# Side chains at an interface: a minibinder for a nucleotidyltransferase domain

The target, a nucleotidyltransferase domain protein from Methanomassiliicoccaceae: MPSAKKKIYSIGELKEIVAPVAERYGVAKVYLFGSVARGDYDENSDYDFCIEPGRIQDLLALSGFFQDLRYAVGREIDLVDTKSLKPDFLNAVLSEGVIVYEE

The starting design, an 88-residue minibinder: MSIAERLKRRLEELIEAVRRAPPDRRPAVVDFAEKQLEAWRRFRGADSPVILLVENALRELRRQRGSPETVIRTVERVLEAIERLEGR

This is the structural model for those sequences.
């Protein structure tokens, strides 16, 4: 299916899409980073999200959030959390990223 | 904390998630585990052969619809291999 991917949403649209999913799982904060946040994406780009987990306490819960978020945005995503990144890379993500959800 | 220590902790967390997954969640948890390792490689710049071994095993299990027990054993073998490399 050559048209299986949804278009890349604007930042404002992403905030509306992400909020109900993040609220359901109790996520503290969601950053968008990578090519979509920079504005240099193409039609093959995935969303790159980094989260502060909040009430998510294990990878089983995180996998649920991942699947629901991927379904909601209609495209493949990368999802990382602040606990899994080296400080230098985390700092780069936070400096480049756009907050799309905060509780 | 070293890259190896962070990877071991992540793999232990993945094992626990697969072990606890209800039957209807197992395929999604295996898919998630594979995606997490791919993201790890992409965003940390770690190109460890150990990570590639786990990714290949998860991909094969996804294709064959392997059991959670097989995923756990595969990841446990990788954890043991990392320990041996660090202990030498």

The site on the target combined a helical face (L59, L60, L62, S63, F66, Q67, R70), strands bearing the acids D48, D78 and D81, and a neighboring region containing F33, S84, L85, K86 and F89. The binder's first helix lay against target L59, while its second ran from the helical face across to the strands.

All structures here were modeled, and every effect on binding is a computed estimate that no experiment has tested. Each mutant was made from the working design, the best binder up to that point, and compared with it.

## 1. F32Y

Relative to the working design, F32Y greatly weakened the predicted association with the target. F32, on the second helix, had packed against target L62, S63 and F66, whereas the mutant could not be placed reliably. Tyrosine adds only a hydroxyl, but this largely hydrophobic patch may have offered it neither room nor a hydrogen-bond partner. F32 was retained.

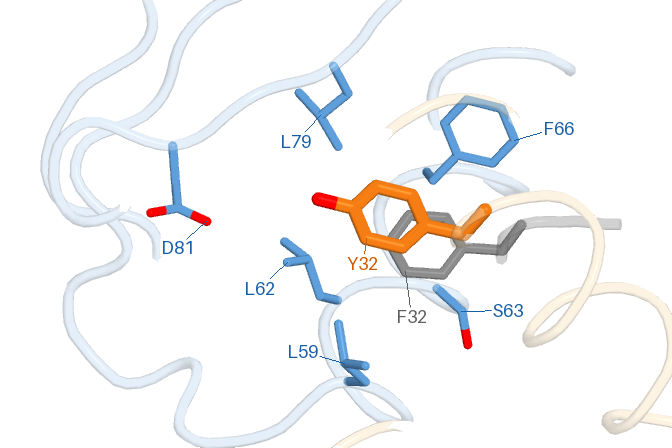
F32Y near target L62, S63 and F66, with the old side chain gray, the new one orange and target residues blue. In every panel, a dashed line is a polar contact in that particular model; the description keeps to bonds found in a majority of the models.

## 2. L14V

L14V left the design a weaker binder in the prediction, and was dropped. Both side chains reached target L59 from the first helix. Elsewhere, binder A28 lost target Q67 and binder F43 lost target D78, although contacts formed with target L79 and F89. The shorter, β-branched valine may have changed how the helices sat on the site.

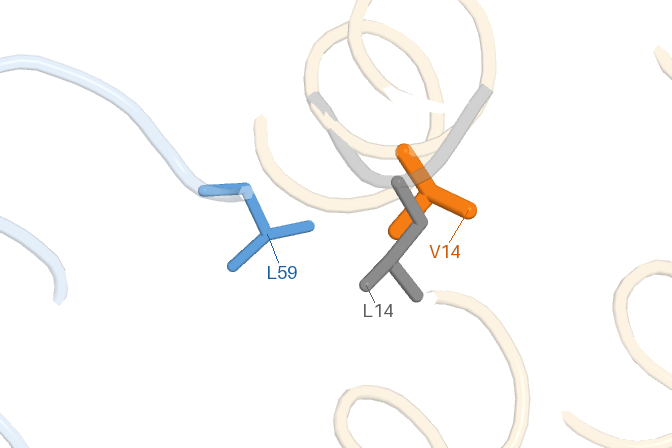
L14V beside target L59.

## 3. L11I and V29T

My read on L11I with V29T: a probable loss in predicted affinity. Position 11, on the first helix, had no stable target contact in either form, and position 29, on the second, only grazed target L60 and S63. Binder R25 lost its hydrogen bond to S63, while binder F43 gained target V80. These contacts did not reveal which mutation was responsible, and neither was kept.

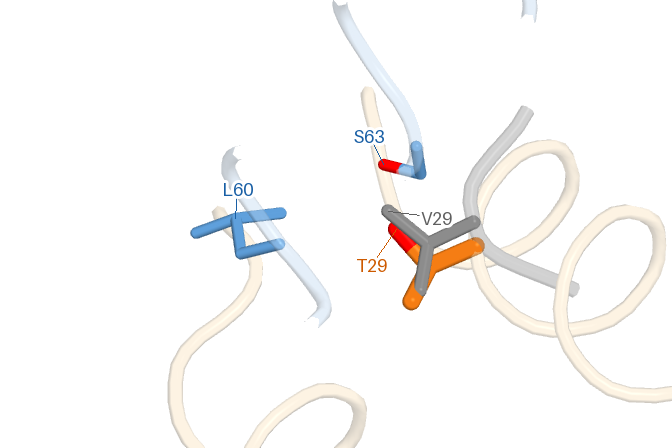
V29T near target L60 and S63.

## 4. E13W and R44G

For E13W with R44G, modeled binding to the target was lower. On the first helix, E13 had packed against target L59, which tryptophan hardly reached. On the second, R44 had hydrogen-bonded to the backbone of target S84, and glycine, lacking a side chain, merely brushed that loop. Either loss could have mattered, and the pair was discarded.

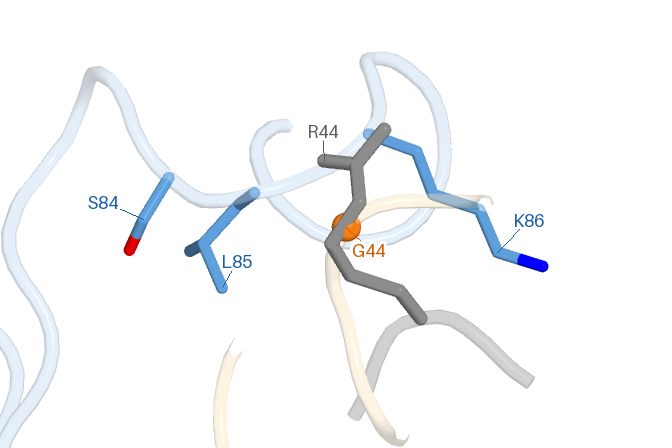
R44G beside target S84, L85 and K86.

## 5. R6H and R20Y

With R6H and R20Y in place, the target was predicted to be engaged less well than by the working design. Histidine turned a glancing first-helix contact into hydrogen bonds with the backbone of target K83 and S84. Farther along that helix, however, neutral tyrosine gave up R20's salt bridge to target D58, and binder R10 slipped off target L59. The losses may have outweighed the new bonds. Both arginines stayed.

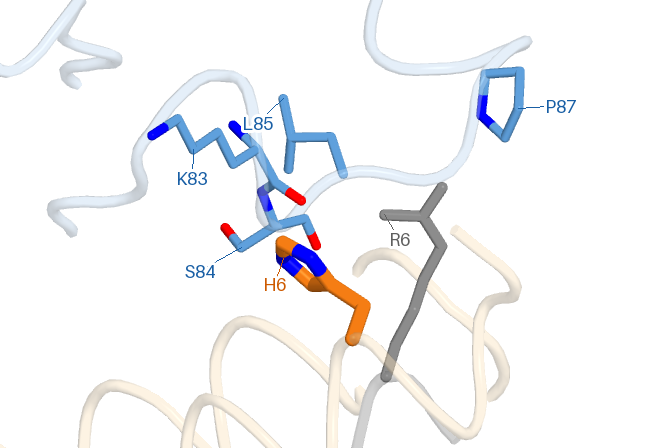
R6H near target K83, S84, L85 and P87.

## 6. F43Y

F43Y weakened the computed association relative to the working design, and was set aside. From the second helix, F43 had packed against target F33, D48, D78 and F89. Tyrosine hydrogen-bonded to D48 but preserved only the packing on F89. A new hydrogen bond, it seems, need not repay the loss of a broad, close fit.

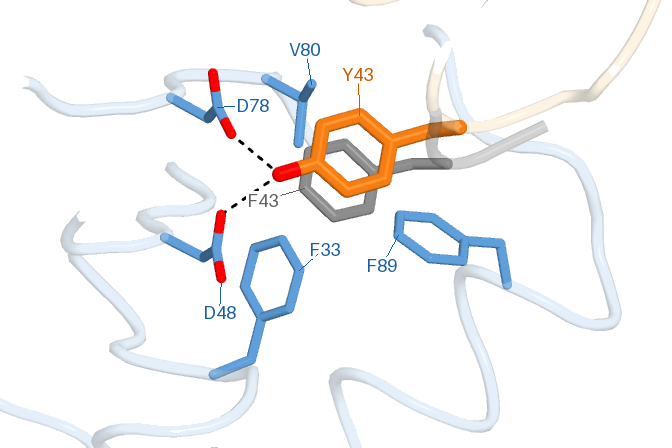
F43Y among target F33, D48, D78 and F89.

## 7. V29Q

V29Q left the design a much weaker binder by prediction, with no dependable placement on the target. Valine had made only fleeting contact with target L60 and S63, so lost contacts hardly explained this. Perhaps the position needed a compact nonpolar residue, which would also fit the earlier mutant containing threonine. V29 remained.

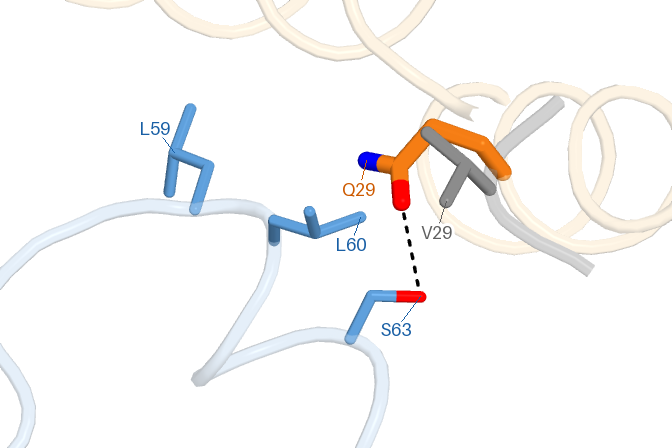
V29Q near target L59, L60 and S63.

## 8. A17V and F43L

My read on A17V with F43L: probably a large loss in predicted affinity. No trustworthy binding arrangement emerged. A17, on the first helix, had sat against target L59 and L60, where valine might be crowded, while leucine might underfill the space F43 occupied beside target F33 and F89. The two effects could not be separated, and neither mutation was adopted.

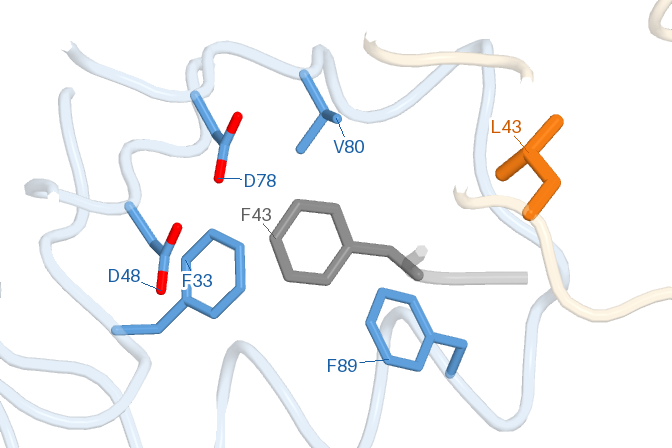
F43L laid onto the earlier design's pose, among target F33, D48, D78 and F89.

## 9. I3D and A28G

For I3D with A28G, predicted binding was much higher. Near the start of the first helix, isoleucine had scarcely met target K86, whereas aspartate packed against it and formed a salt bridge. On the second helix, glycine gave up alanine's packing on target Q67 but kept the backbone hydrogen bond. Binder R10 also lost its packing on target L59.

Charge pairing and a closer approach to Q67 were both plausible explanations, but neither mutation was tested alone. This mutant became the working design.

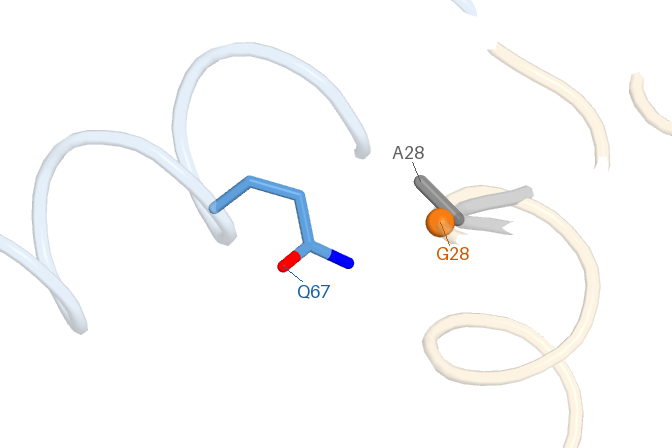
A28G beside target Q67.

## 10. K35F

With K35F in place, modeled engagement of the target was far poorer than for the working design. K35, on the second helix, had packed against target F66 and formed a salt bridge with target E76. Phenylalanine kept only the packing, and new contacts elsewhere with target L59 and K86 did not compensate. Lysine probably suited this spot by offering both a hydrocarbon stem and a charged tip, and it was retained.

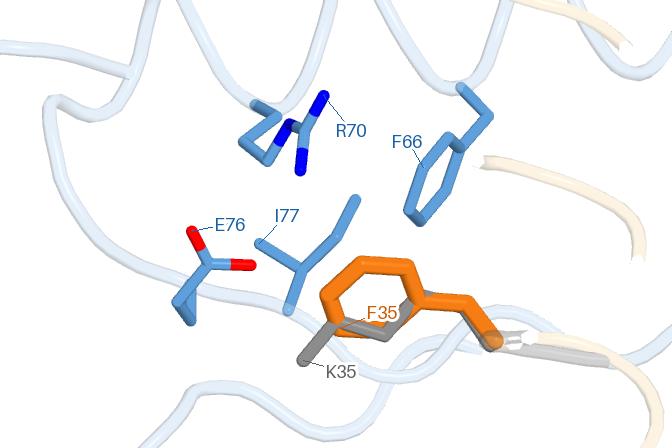
K35F near target F66, R70 and E76.

## 11. E13Y

Compared with the working design, E13Y sharply weakened the predicted association. Tyrosine lost glutamate's packing on target L59 and found no lasting replacement. The binder shifted, and its D3 and F43 lost their packing on target K86 and D78, respectively. Together with the tryptophan mutant, this suggested that bulky rings fitted poorly at position 13. The mutation was dropped.

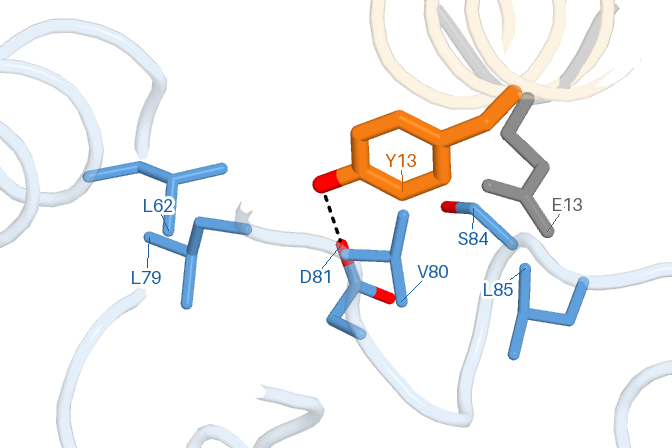
E13Y with the old binder laid onto the new pose, showing target L62, L79, V80, D81, S84 and L85.

## 12. D31Q and A39Y

D31Q with A39Y left the design a far weaker predicted binder. Both lay on the second helix. Glutamine traded D31's salt bridge with target R70 for a hydrogen bond to target Q67, and tyrosine packed on target V80, which alanine had only skimmed. Meanwhile, the binder lost salt bridges to target E76 and D48 and packing on target F33. Lost charge, added bulk or both may have been responsible, and the pair was discarded.

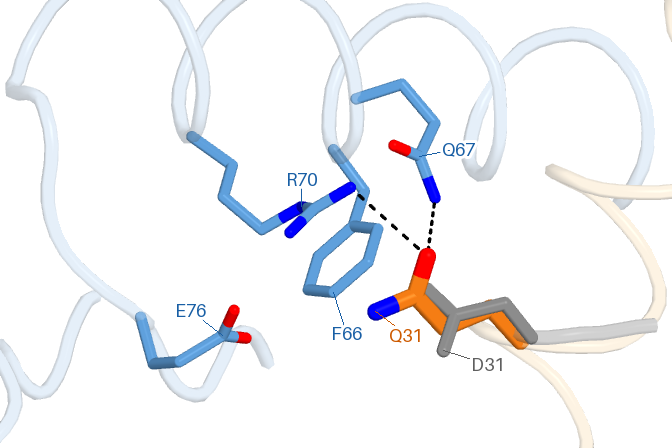
D31Q near target F66, Q67, R70 and E76.

## 13. R10N

My read on R10N: a likely drop in computed affinity. Arginine had reached from the first helix to form a salt bridge with target D81. The shorter, neutral asparagine made only slight contact with target L59, and binder D3 no longer packed on target K86. Length and positive charge both appeared useful here, so R10 stayed.

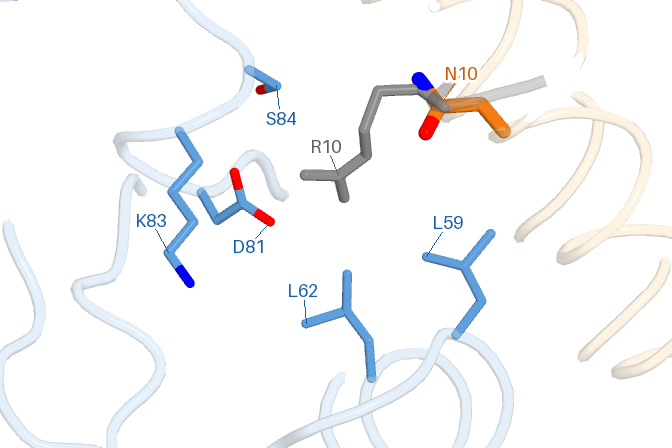
R10N near target L59, L62 and D81.

## 14. R6D and A39W

For R6D with A39W, expected binding was lower, and neither was kept. Aspartate lost R6's light contact with the target's K83–P87 stretch. Tryptophan packed on target F33 and V80, and binder R25 found new partners, including target D68. Yet binder R42 lost its salt bridge to target D48, just as in the mutant containing A39Y. A large ring at 39 may have disturbed its neighbors, though neither ring was tested alone.

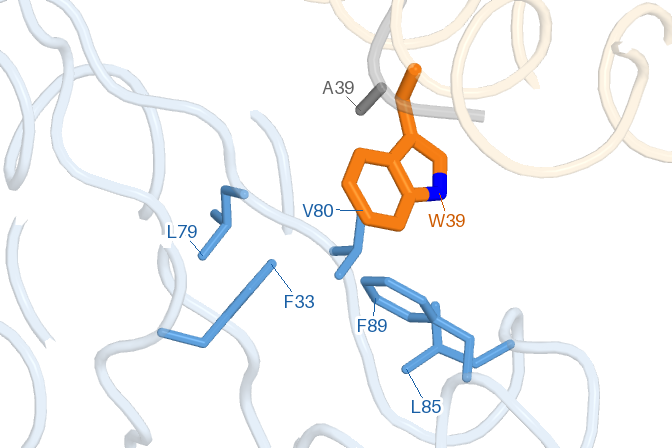
A39W near target F33, V80 and F89.

## 15. R44Q

With R44Q in place, the target was predicted to be engaged better than by the working design. Glutamine kept the hydrogen bond to the backbone of target S84, added one to the backbone of K86, and packed on L85. An amide can both donate and accept hydrogen bonds, which probably suited this loop, and unlike glycine it could still reach the backbone. R44Q joined the working design.

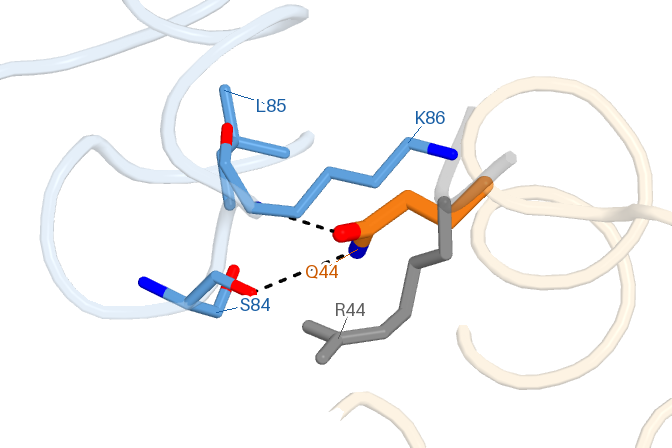
R44Q beside target S84, L85 and K86.

## 16. E13Q and R42K

Relative to the working design, E13Q with R42K strengthened the modeled association. Glutamine, similar in size to glutamate, still packed on target L59. Lysine, on the second helix, preserved the salt bridges to target D48 and D78. The only new contact was binder R6 packing on target L85, so the contacts did little to explain the gain or assign it to either mutation. Both were carried forward.

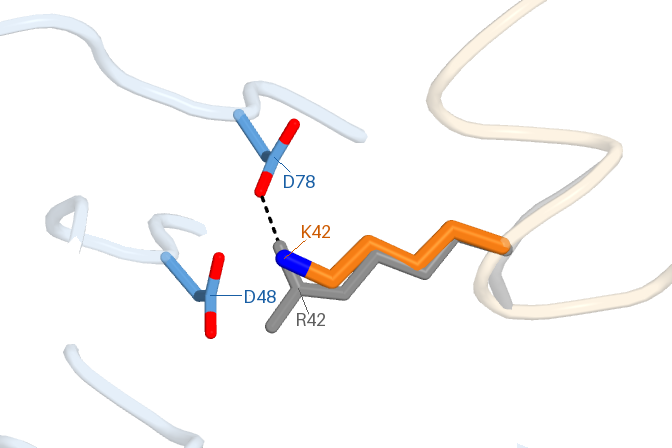
R42K beside target D48 and D78.

## The final design

The best design carried I3D, E13Q, A28G, R42K and R44Q: MSDAERLKRRLEQLIEAVRRAPPDRRPGVVDFAEKQLEAWRKFQGADSPVILLVENALRELRRQRGSPETVIRTVERVLEAIERLEGR

It was predicted to bind far better than the starting design, with a confidently modeled interface. Some contacts varied between models: here the salt bridges from binder D3 to target K86 and from binder K35 to target E76 were absent, and K35 lay near the like-charged target R70.

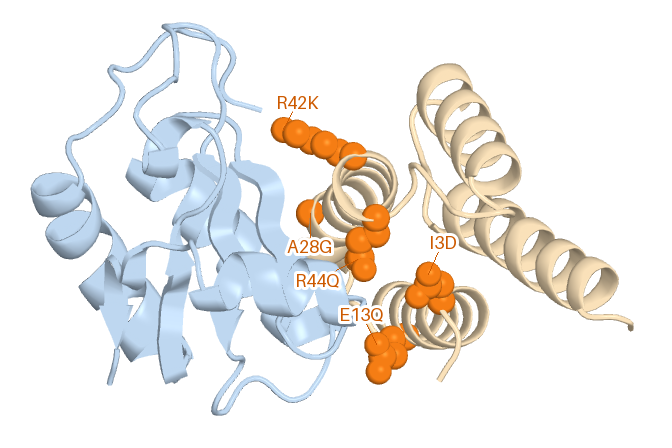
The final complex, with the target pale blue, the binder pale orange and the side chains that differ from the start shown as orange spheres.

## What this target wants

The predictions favored phenylalanine at binder positions 32 and 43, the first against target L62, S63 and F66, the second against target F33 and F89. Around target L59, they favored leucine at 14, alanine at 17 and a flexible glutamine at 13, with a compact valine nearby at 29.

Charged residues complemented that packing. Binder R10 paired with target D81, binder R20 with target D58, binder K42 with target D48 and D78, and binder D31 with target R70, while position 35 did best as lysine. Glutamine at 44 suited the backbone of the target's S84–K86 loop. Aspartate at 3 and glycine at 28 were favored together, as were the changes at 13 and 42.

The predictions argued against hydroxyls on the two phenylalanines, aromatic rings at 13 or 35, a long polar residue at 29 and the removal of salt bridges. Less certainly, they disfavored bulk at 17 and 39. Several mutants gained contacts and still fared worse, so a new contact was best judged alongside those it displaced.